Biochemist: Which surface of YunG, an uncharacterized Bacillus subtilis protein, does this antibody Fv cover?

The target is MEHVKYILKQSWSRHSSSKWTEECPSCGQCGVTALVIQDHFGGTIFKTRVDESWHFYNSINGVVYDFTSEQFQAPIEYQHIPSSREEAFLDTNEEQYQHLREAFSRHMNSISEET

The starting design is VH: QVQLVQSGAEVKKPGSSVKVSCKASGYHLLTHHIEWVRQAPGQGLEWMGIIIPIFDNPDYNQRFKGRVTITADESTSTAYMELSSLRSEDTAVYYCARNRPTGTPYPGLWGQGTLVTVSS VL: DIVMTQTPLSLSVTPGQPASISCRSSQSADEGGGANQFHWYLQKPGQSPQLLIYEVSNRDSGVPDRFSGSGSGTDFTLKISRVEAEDVGVYYCMQNIDLKTTFGQGTKLEIK

The predicted pose of the binder on its target:
């Protein structure tokens, strides 16, 4: 859990979401992050309603992971509504997705080089 | 070189437990999933479960009804599978397997297998 | 609860002749959040299983091009265009939807 949060924080940038800031690296990253996490670890994509938008997150081996929850000022309600890659991709674009995917893979591989 | 090396063969009595080790070398244990598969003599492959070491997140084939526990130890680069309440039907070769490179979560690298014999 | 059914369970083939193995899943492999979660393995005598075909049709590194996979939905096929002596062993289909793996019963390939 903590390893993946750290790697994501190193991988998020304004190239993976236009809402990125140093103060909120996870802002605007939920769709693209859900896609990249599924790419590496499998599982399914869930969604929940936050105000007027969908918020995307992951379910892996029956355990829920929301890596972008820090973007919210207060706790949100998790409805665990099944979603898809197609729906999550509406929250991002090909350039942003490829950027995060490549950055995350690079930082994951750095773990192997440190051994 | 990248490999999974399993602990040696064991002979066990019914009602006891066995813990098979699977040492990962040549790569970092946290970067890949580890799955466990067994094969009874003359039979096919049976999936036992999986662990995602970086999350410490196991999942199991419900057919074993909580008799199986899968763990991973980063400090020793070793995954474990423990099967409790052993029966003669649990006699099998037990394999650990790692998924292919990051992003392809299905087994591509297999250990050599560990024969566990359960007899009275 | 996904069941993988292989047909035939045994094949005896003259070297140089083609072989075909079918696998049917009880649930579509492209549902449940991941497409192409269908794979083929070979276990040669006395060896650990080895990956042959991943994601329906992609050959693993080092697998000869005489092996090919195809299919969609619930029906999948492994073909060997010209069987060689080294191809003997047991072939398993496998699905891993939601990281829950199921193997077929196996198809034993022998040389006639």
């Amino acid at each position: 859990m903590e390893h993946v949060k750290y790697i994501l924080k190193q991988s998020w940038s304004r190239h993976s979401s236009s809402k990125w800031t140093e103060e909120c690296p996870s802002c605007g990253q939920c769709g693209v992050t859900a896609l990249v996490i599924q790419d590496h670890f499998g599982g399914t994509i869930f969604k929940t309603r936050v105000d007027e938008s969908w918020h995307f997150y992951n379910s892996i081996n029956g355990v829920v992971y929301d890596f972008t929850s820090e973007q919210f000022q207060a706790p949100i309600e998790y409805q665990h509504i099944p979603s898809s890659r197609e729906e999550a991709f509406l929250d991002t674009n090909e350039e942003q997705y490829q950027h995060l995917r490549e950055a995350f893979s690079r930082h994951m591989n750095s773990i192997s080089e440190e051994t | 070189q990248v490999q999974l090396v399993q602990s040696g063969a064991e002979v066990k009595k019914p009602g006891s437990s066995v813990k098979v080790s699977c040492k990962a070398s040549g790569y970092h244990l946290l970067t890949h999933h580890i799955e466990w598969v067994r094969q009874a003599p003359g039979q096919g492959l049976e999936w036992m479960g999986i662990i995602i070491p970086i999350f410490d997140n196991p999942d199991y084939n419900q057919r074993f009804k909580g008799r199986v526990t899968i763990t991973a130890d980063e400090s020793t680069s070793t995954a474990y599978m423990e099967l409790s309440s052993l029966r003669s039907e649990d006699t099998a070769v037990y394999y650990c397997a790692r998924n292919r490179p990051t992003g392809t979560p299905y087994p591509g690298l297999w250990g050599q297998g560990t024969l566990v014999t359960v007899s009275s | 609860d996904i069941v993988m059914t292989q047909t035939p369970l045994s094949l005896s083939v003259t070297p140089g002749q083609p072989a075909s193995i079918s696998c049917r899943s009880s649930q579509s492999a492209d549902e449940g959040g991941g497409a192409n979660q269908f794979h083929w393995y070979l276990q040669k005598p006395g060896q650990s299983p080895q990956l042959l075909i991943y994601e329906v049709s992609n050959r693993d590194s080092g697998v000869p091009d005489r092996f090919s996979g195809s299919g969609s939905g619930t029906d999948f096929t492994l073909k060997i265009s010209r069987v060689e002596a080294e191809d003997v062993g047991v072939y398993y289909c496998m699905q891993n939807i939601d990281l829950k793996t199921t193997f077929g019963q196996g198809t034993k390939l022998e040389i006639k």

Structural biologist: It covers a largely hydrophobic patch around target V4, F41, I60 and Y65, plus nearby N61 and the C-terminal end. Antibody residues carry HC or LC for heavy or light chain, numbered sequentially along each; unprefixed residues are the target's. All structures and binding verdicts here come from prediction, not measurement.

Biochemist: With the start as the reference, what do HC H28F, HC L30W and LC G32Y do?

Structural biologist: HC H28 rests against I111, S112 and T115, HC L30 meets H3, and LC G32 has no stable partner. The mutant is predicted to be neutral. The pose shifts, and new contacts with I7, R85 and E86 may be offset by losses at M1 and H3 for HC I54.

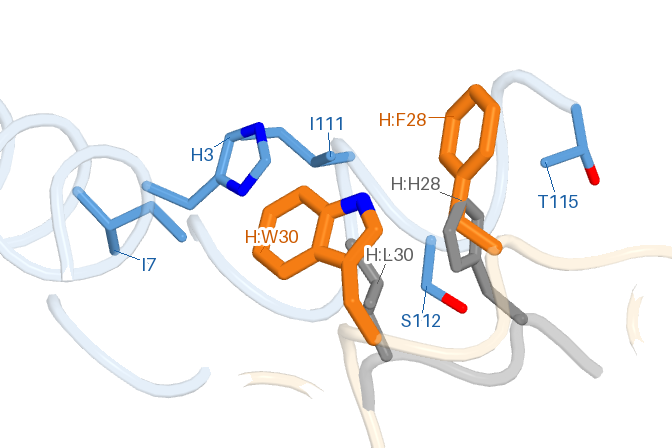
HC H28F and HC L30W near H3, I7 and I111, with old side chains gray, new ones orange and target residues blue. These views use one predicted model apiece and draw its polar contacts as dashes; some don't hold up in repeat predictions, and the text doesn't count them.

Biochemist: And HC T102S?

Structural biologist: The threonine only grazes N109. By the score, little changes. Serine brushes H40 instead, so both seem peripheral.

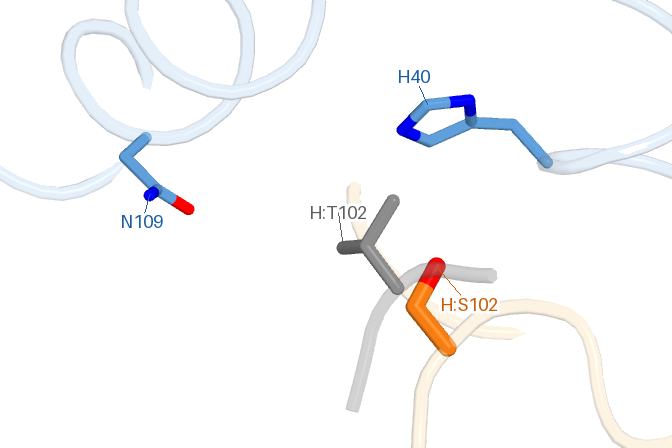
HC T102S with H40 and N109.

Biochemist: What about HC I52V with LC F38L?

Structural biologist: HC I52 skims F41, I60 and N61, while LC F38 makes no lasting target contact. The pair is predicted to be beneficial and becomes the reference. Neither replacement adds a contact, leaving the gain unexplained.

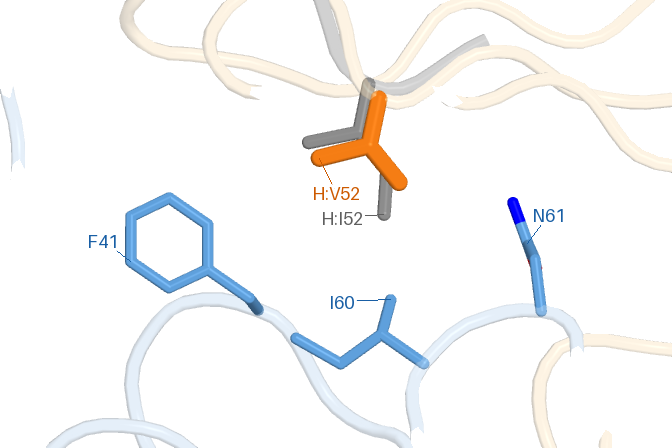
HC I52V beside F41, I60 and N61.

Biochemist: How do HC H28Q, HC V52T and LC G32T fare?

Structural biologist: HC H28 lies along the C-terminal end, HC V52 skims the F41 patch, and LC G32 is unengaged. This mutant is inferior by the score. HC Q28 hydrogen-bonds to T115 but leaves I111, and HC T52 bonds to N61. Polar contacts may be a poor trade for nonpolar ones here.

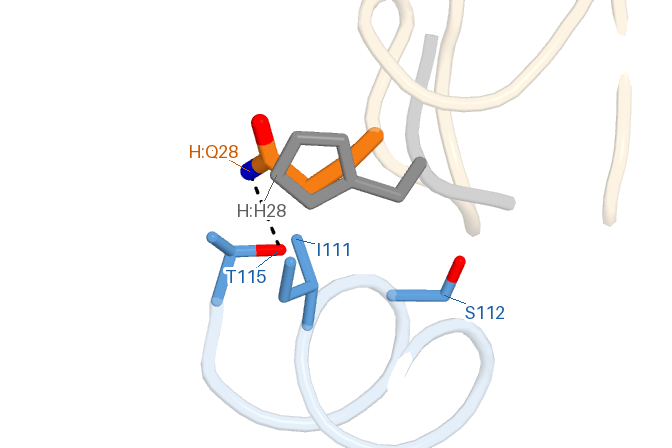
HC H28Q with I111, S112 and T115.

Biochemist: And HC H33N, HC T102S and LC L99N?

Structural biologist: HC H33 touches F41 and bonds to its backbone, HC T102 grazes D39, and LC L99 lightly meets G42 and its surroundings. Superior by the score, this becomes the reference. Both asparagines hydrogen-bond to the F41 backbone, and LC N99 also bonds to N61. Small amides plausibly suit this polar edge, though this mutant alone cannot assign credit.

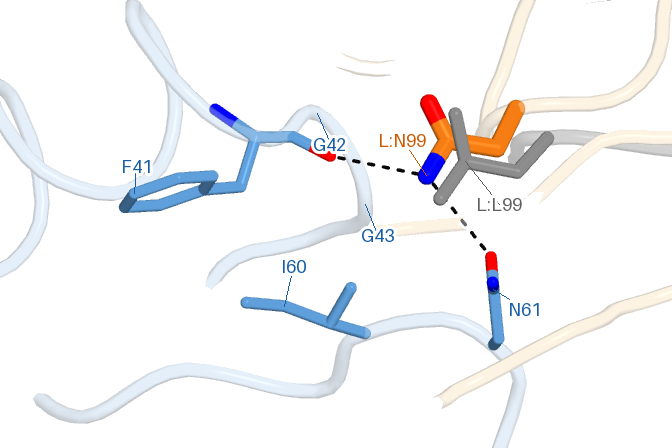
LC L99N among F41, G42 and N61.

Biochemist: What happens with HC H28W, HC I50S and HC S102N?

Structural biologist: HC H28 holds its C-terminal contacts, HC I50 brushes N61, and HC S102 brushes D39. The combination is predicted to be deleterious. Tryptophan reaches H3 and M108, and HC N102 makes a backbone bond with D39, but the light chain loses contacts with F41, G42 and T44, which may outweigh those gains.

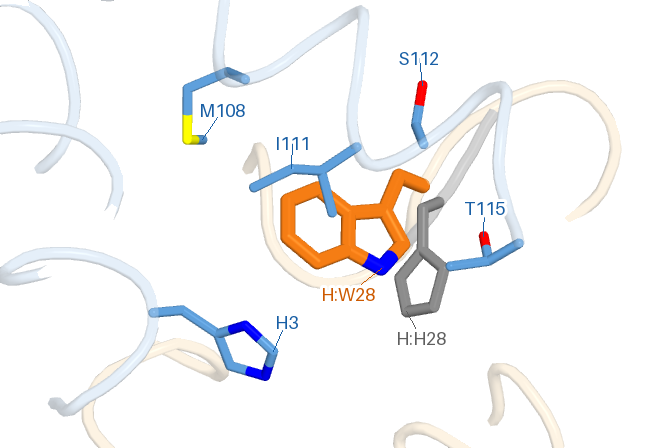
HC H28W with H3, M108 and I111.

Biochemist: What of the reversions HC S102T and LC N99L?

Structural biologist: The serine grazes D39, and the asparagine bonds to F41 and N61. Reverting both is predicted to be neutral, so the reference stays. Leucine still touches G42 but lacks those bonds, suggesting that HC H33N supplies much of the earlier gain.

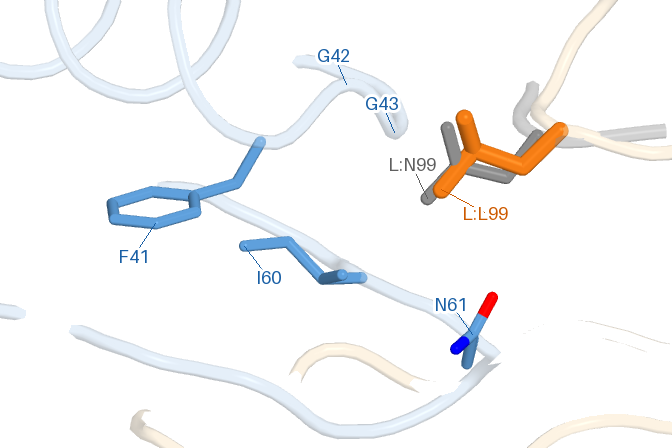
LC N99L beside F41, G42 and N61.

Biochemist: And LC D98N?

Structural biologist: The aspartate sits against T44. This mutant scores about level with the reference. Asparagine keeps the contact, so the charge appears dispensable.

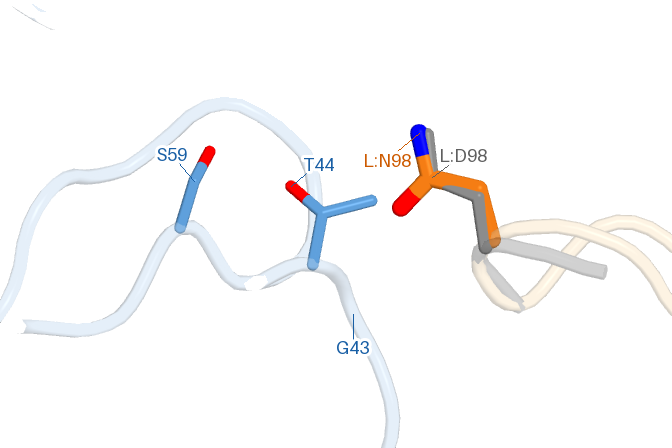
LC D98N with G43, T44 and S59.

Biochemist: How about HC N33F, HC F55E and HC G103A?

Structural biologist: HC N33 bonds to the F41 backbone, HC F55 nestles among M1, V4, F41, I60, Y65 and F67, and HC G103 grazes R101. The mutant is predicted to be strongly deleterious. No reliable pose emerges to interpret, but a carboxylate in that hydrophobic patch is a plausible culprit, and the other mutations may contribute.

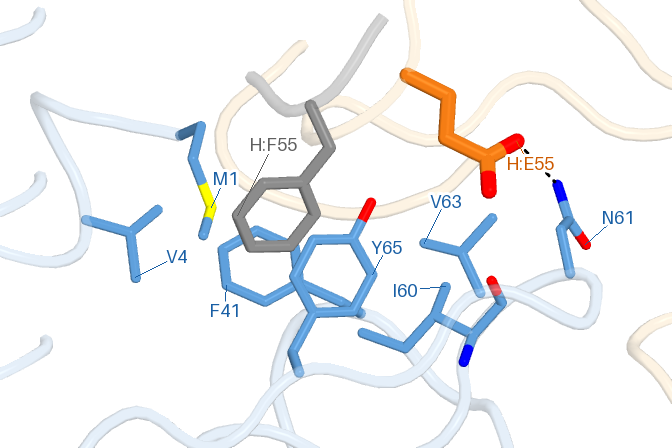
HC F55E with V4, F41, I60 and Y65.

Biochemist: What do HC H28L and HC I54L give?

Structural biologist: HC H28 touches I111, S112 and T115; HC I54 contacts H3, V4, F41 and M108 and shares a backbone bond with M1. By the score, the pair is inferior. The leucines keep most of the packing but lose T115 and the M1 bond, so shape may matter beyond hydrophobicity.

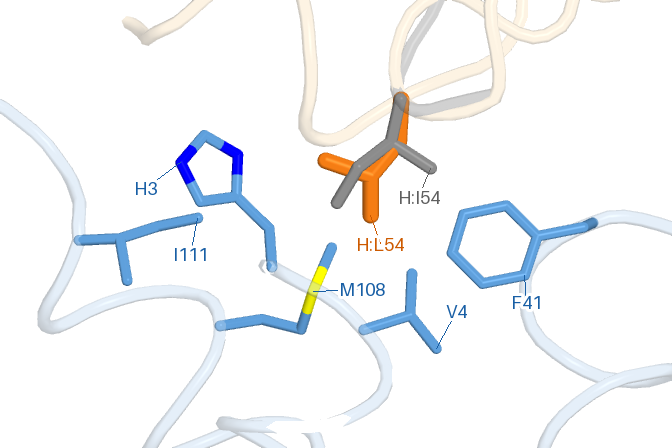
HC I54L among H3, V4, F41 and M108.

Biochemist: And HC F55K with LC G32H?

Structural biologist: HC F55 occupies the hydrophobic patch, while LC G32 just reaches E86. This mutant is far inferior by the score. The pose moves, lysine lacks the contacts with M1, V4, F41 and F67, and histidine finds no stable partner. Losing the ring's packing is the likeliest cause.

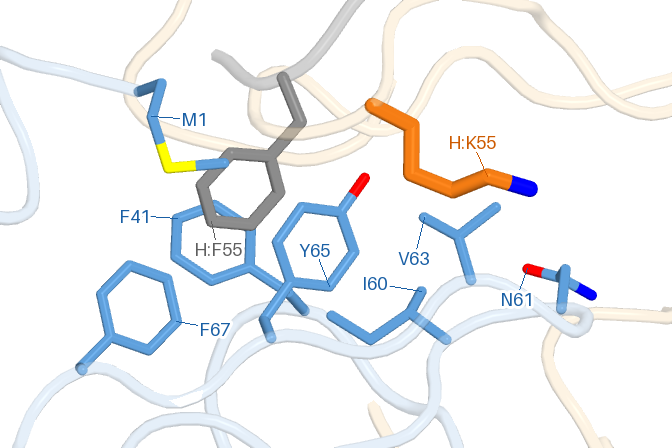
HC F55K with F41, I60, Y65 and F67.

Biochemist: What about HC P58L with LC D98Q?

Structural biologist: The proline skims N61, and the aspartate meets T44. Together the mutations are predicted to be neutral. Glutamine retains T44, and HC N57 swaps its backbone bond to N61 for a side-chain one, perhaps an even exchange.

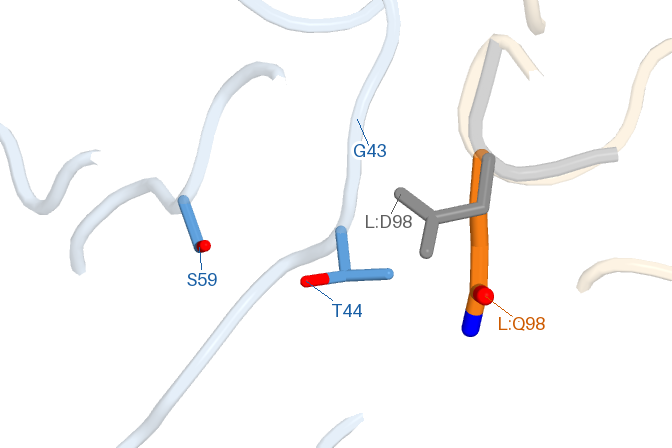
LC D98Q near G43, T44 and S59.

Biochemist: And HC T31W with HC R100L?

Structural biologist: HC T31 leans on M108, and HC R100 grazes Q38, D39, H40 and G42. The score is essentially unmoved. Tryptophan spreads across H3, V4, I7, F41 and the C-terminal helix, but HC I54 loses M108 and leucine has no steady partner. The larger ring may partly displace existing packing.

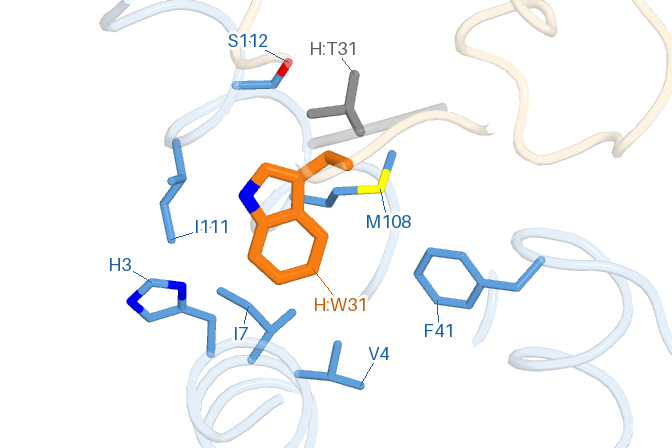
HC T31W among I7, F41, M108 and I111.

Biochemist: How do LC Q37S and LC D98Q compare?

Structural biologist: LC Q37 has no persistent target contact, and LC D98 touches T44. The prediction is neutral. Serine stays unengaged and glutamine keeps T44, so both positions seem tolerant.

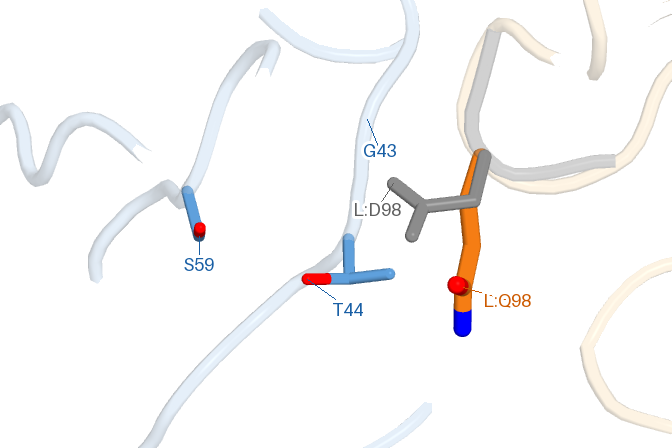
LC D98Q with T44, G43 and S59.

Biochemist: What does HC P58L do alone?

Structural biologist: The proline has only its glancing contact with N61. Alone, the mutation is predicted to be deleterious. Leucine adds no packing, and HC N57 makes the same bond swap but now also stops resting against N61. Proline may help position its neighbor, though why the pairing with LC D98Q escapes the cost is unclear.

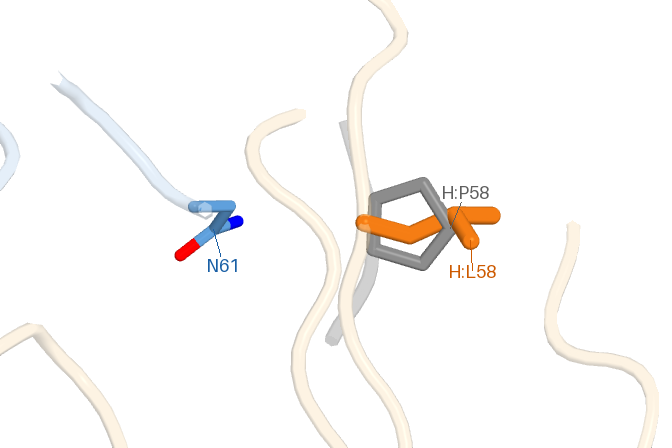
HC P58L beside N61.

Biochemist: And HC R100Y?

Structural biologist: The arginine skirts Q38, D39, H40 and G42. This mutation is predicted to be neutral. Tyrosine makes no lasting contact, which suggests this side chain contributes little.

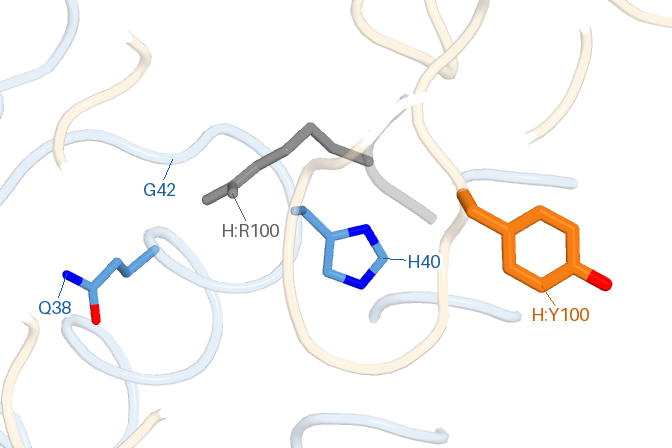
HC R100Y with Q38, H40 and G42.

Biochemist: What about HC G103P?

Structural biologist: The glycine just brushes R101. The mutant is superior by the score and becomes the reference. Proline lies against R85, and HC P105 settles onto D39, H40 and F41. Restricting the backbone probably holds this loop in a shape that fits.

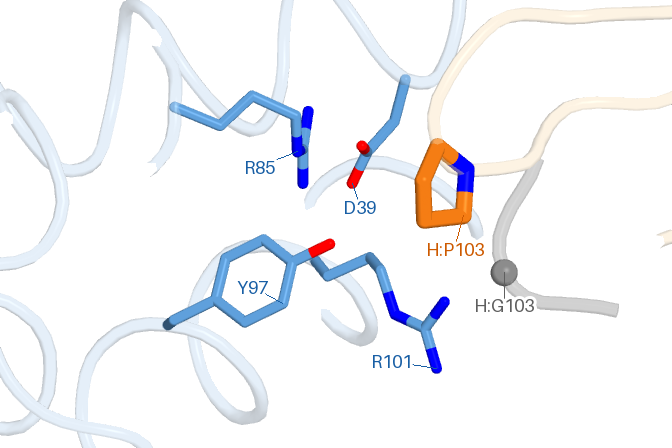
HC G103P with D39, R85, Y97 and R101, the old binder laid onto the new pose.

Biochemist: Which design ranks highest overall?

Structural biologist: That reference, which is far superior to the start by the score. It carries HC H33N, HC I52V, HC T102S, HC G103P, LC F38L and LC L99N, and its interface is confidently predicted.

Its sequence is VH: QVQLVQSGAEVKKPGSSVKVSCKASGYHLLTHNIEWVRQAPGQGLEWMGIIVPIFDNPDYNQRFKGRVTITADESTSTAYMELSSLRSEDTAVYYCARNRPSPTPYPGLWGQGTLVTVSS VL: DIVMTQTPLSLSVTPGQPASISCRSSQSADEGGGANQLHWYLQKPGQSPQLLIYEVSNRDSGVPDRFSGSGSGTDFTLKISRVEAEDVGVYYCMQNIDNKTTFGQGTKLEIK

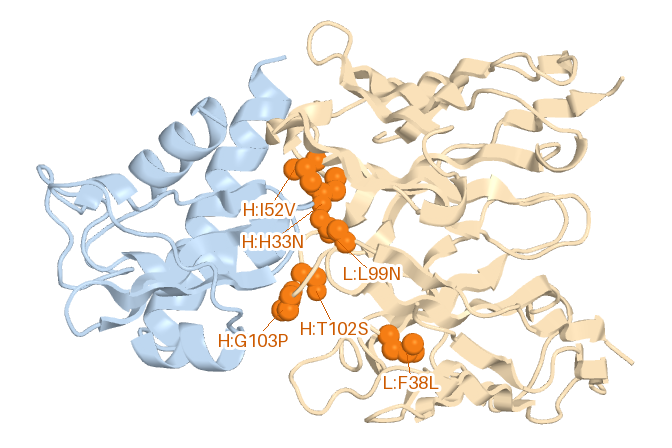
The final complex, with the target pale blue, the binder pale orange and side chains that differ from the start as orange spheres.

Biochemist: So what does this target want from a binder?

Structural biologist: The predictions favor a hydrophobic center, with aromatic HC F55 among V4, F41, I60, Y65 and F67, flanked by branched HC I54 and HC V52. Around it they favor small amides, with HC N33 bonding to the F41 backbone and HC N57 to I60, N61 and Y65. HC H28 covers the C-terminal end, while rigid HC P103 and HC P105 meet R85 and the stretch from D39 to G42. HC positions 100 and 102 and LC positions 98 and 99 appear more forgiving.

They argue most strongly against charge at HC position 55, although both examples include other mutations, and they counsel caution in replacing HC H28, HC I54 or HC P58. Extra bulk or hydrogen bonds at the rim do not reliably improve predicted binding.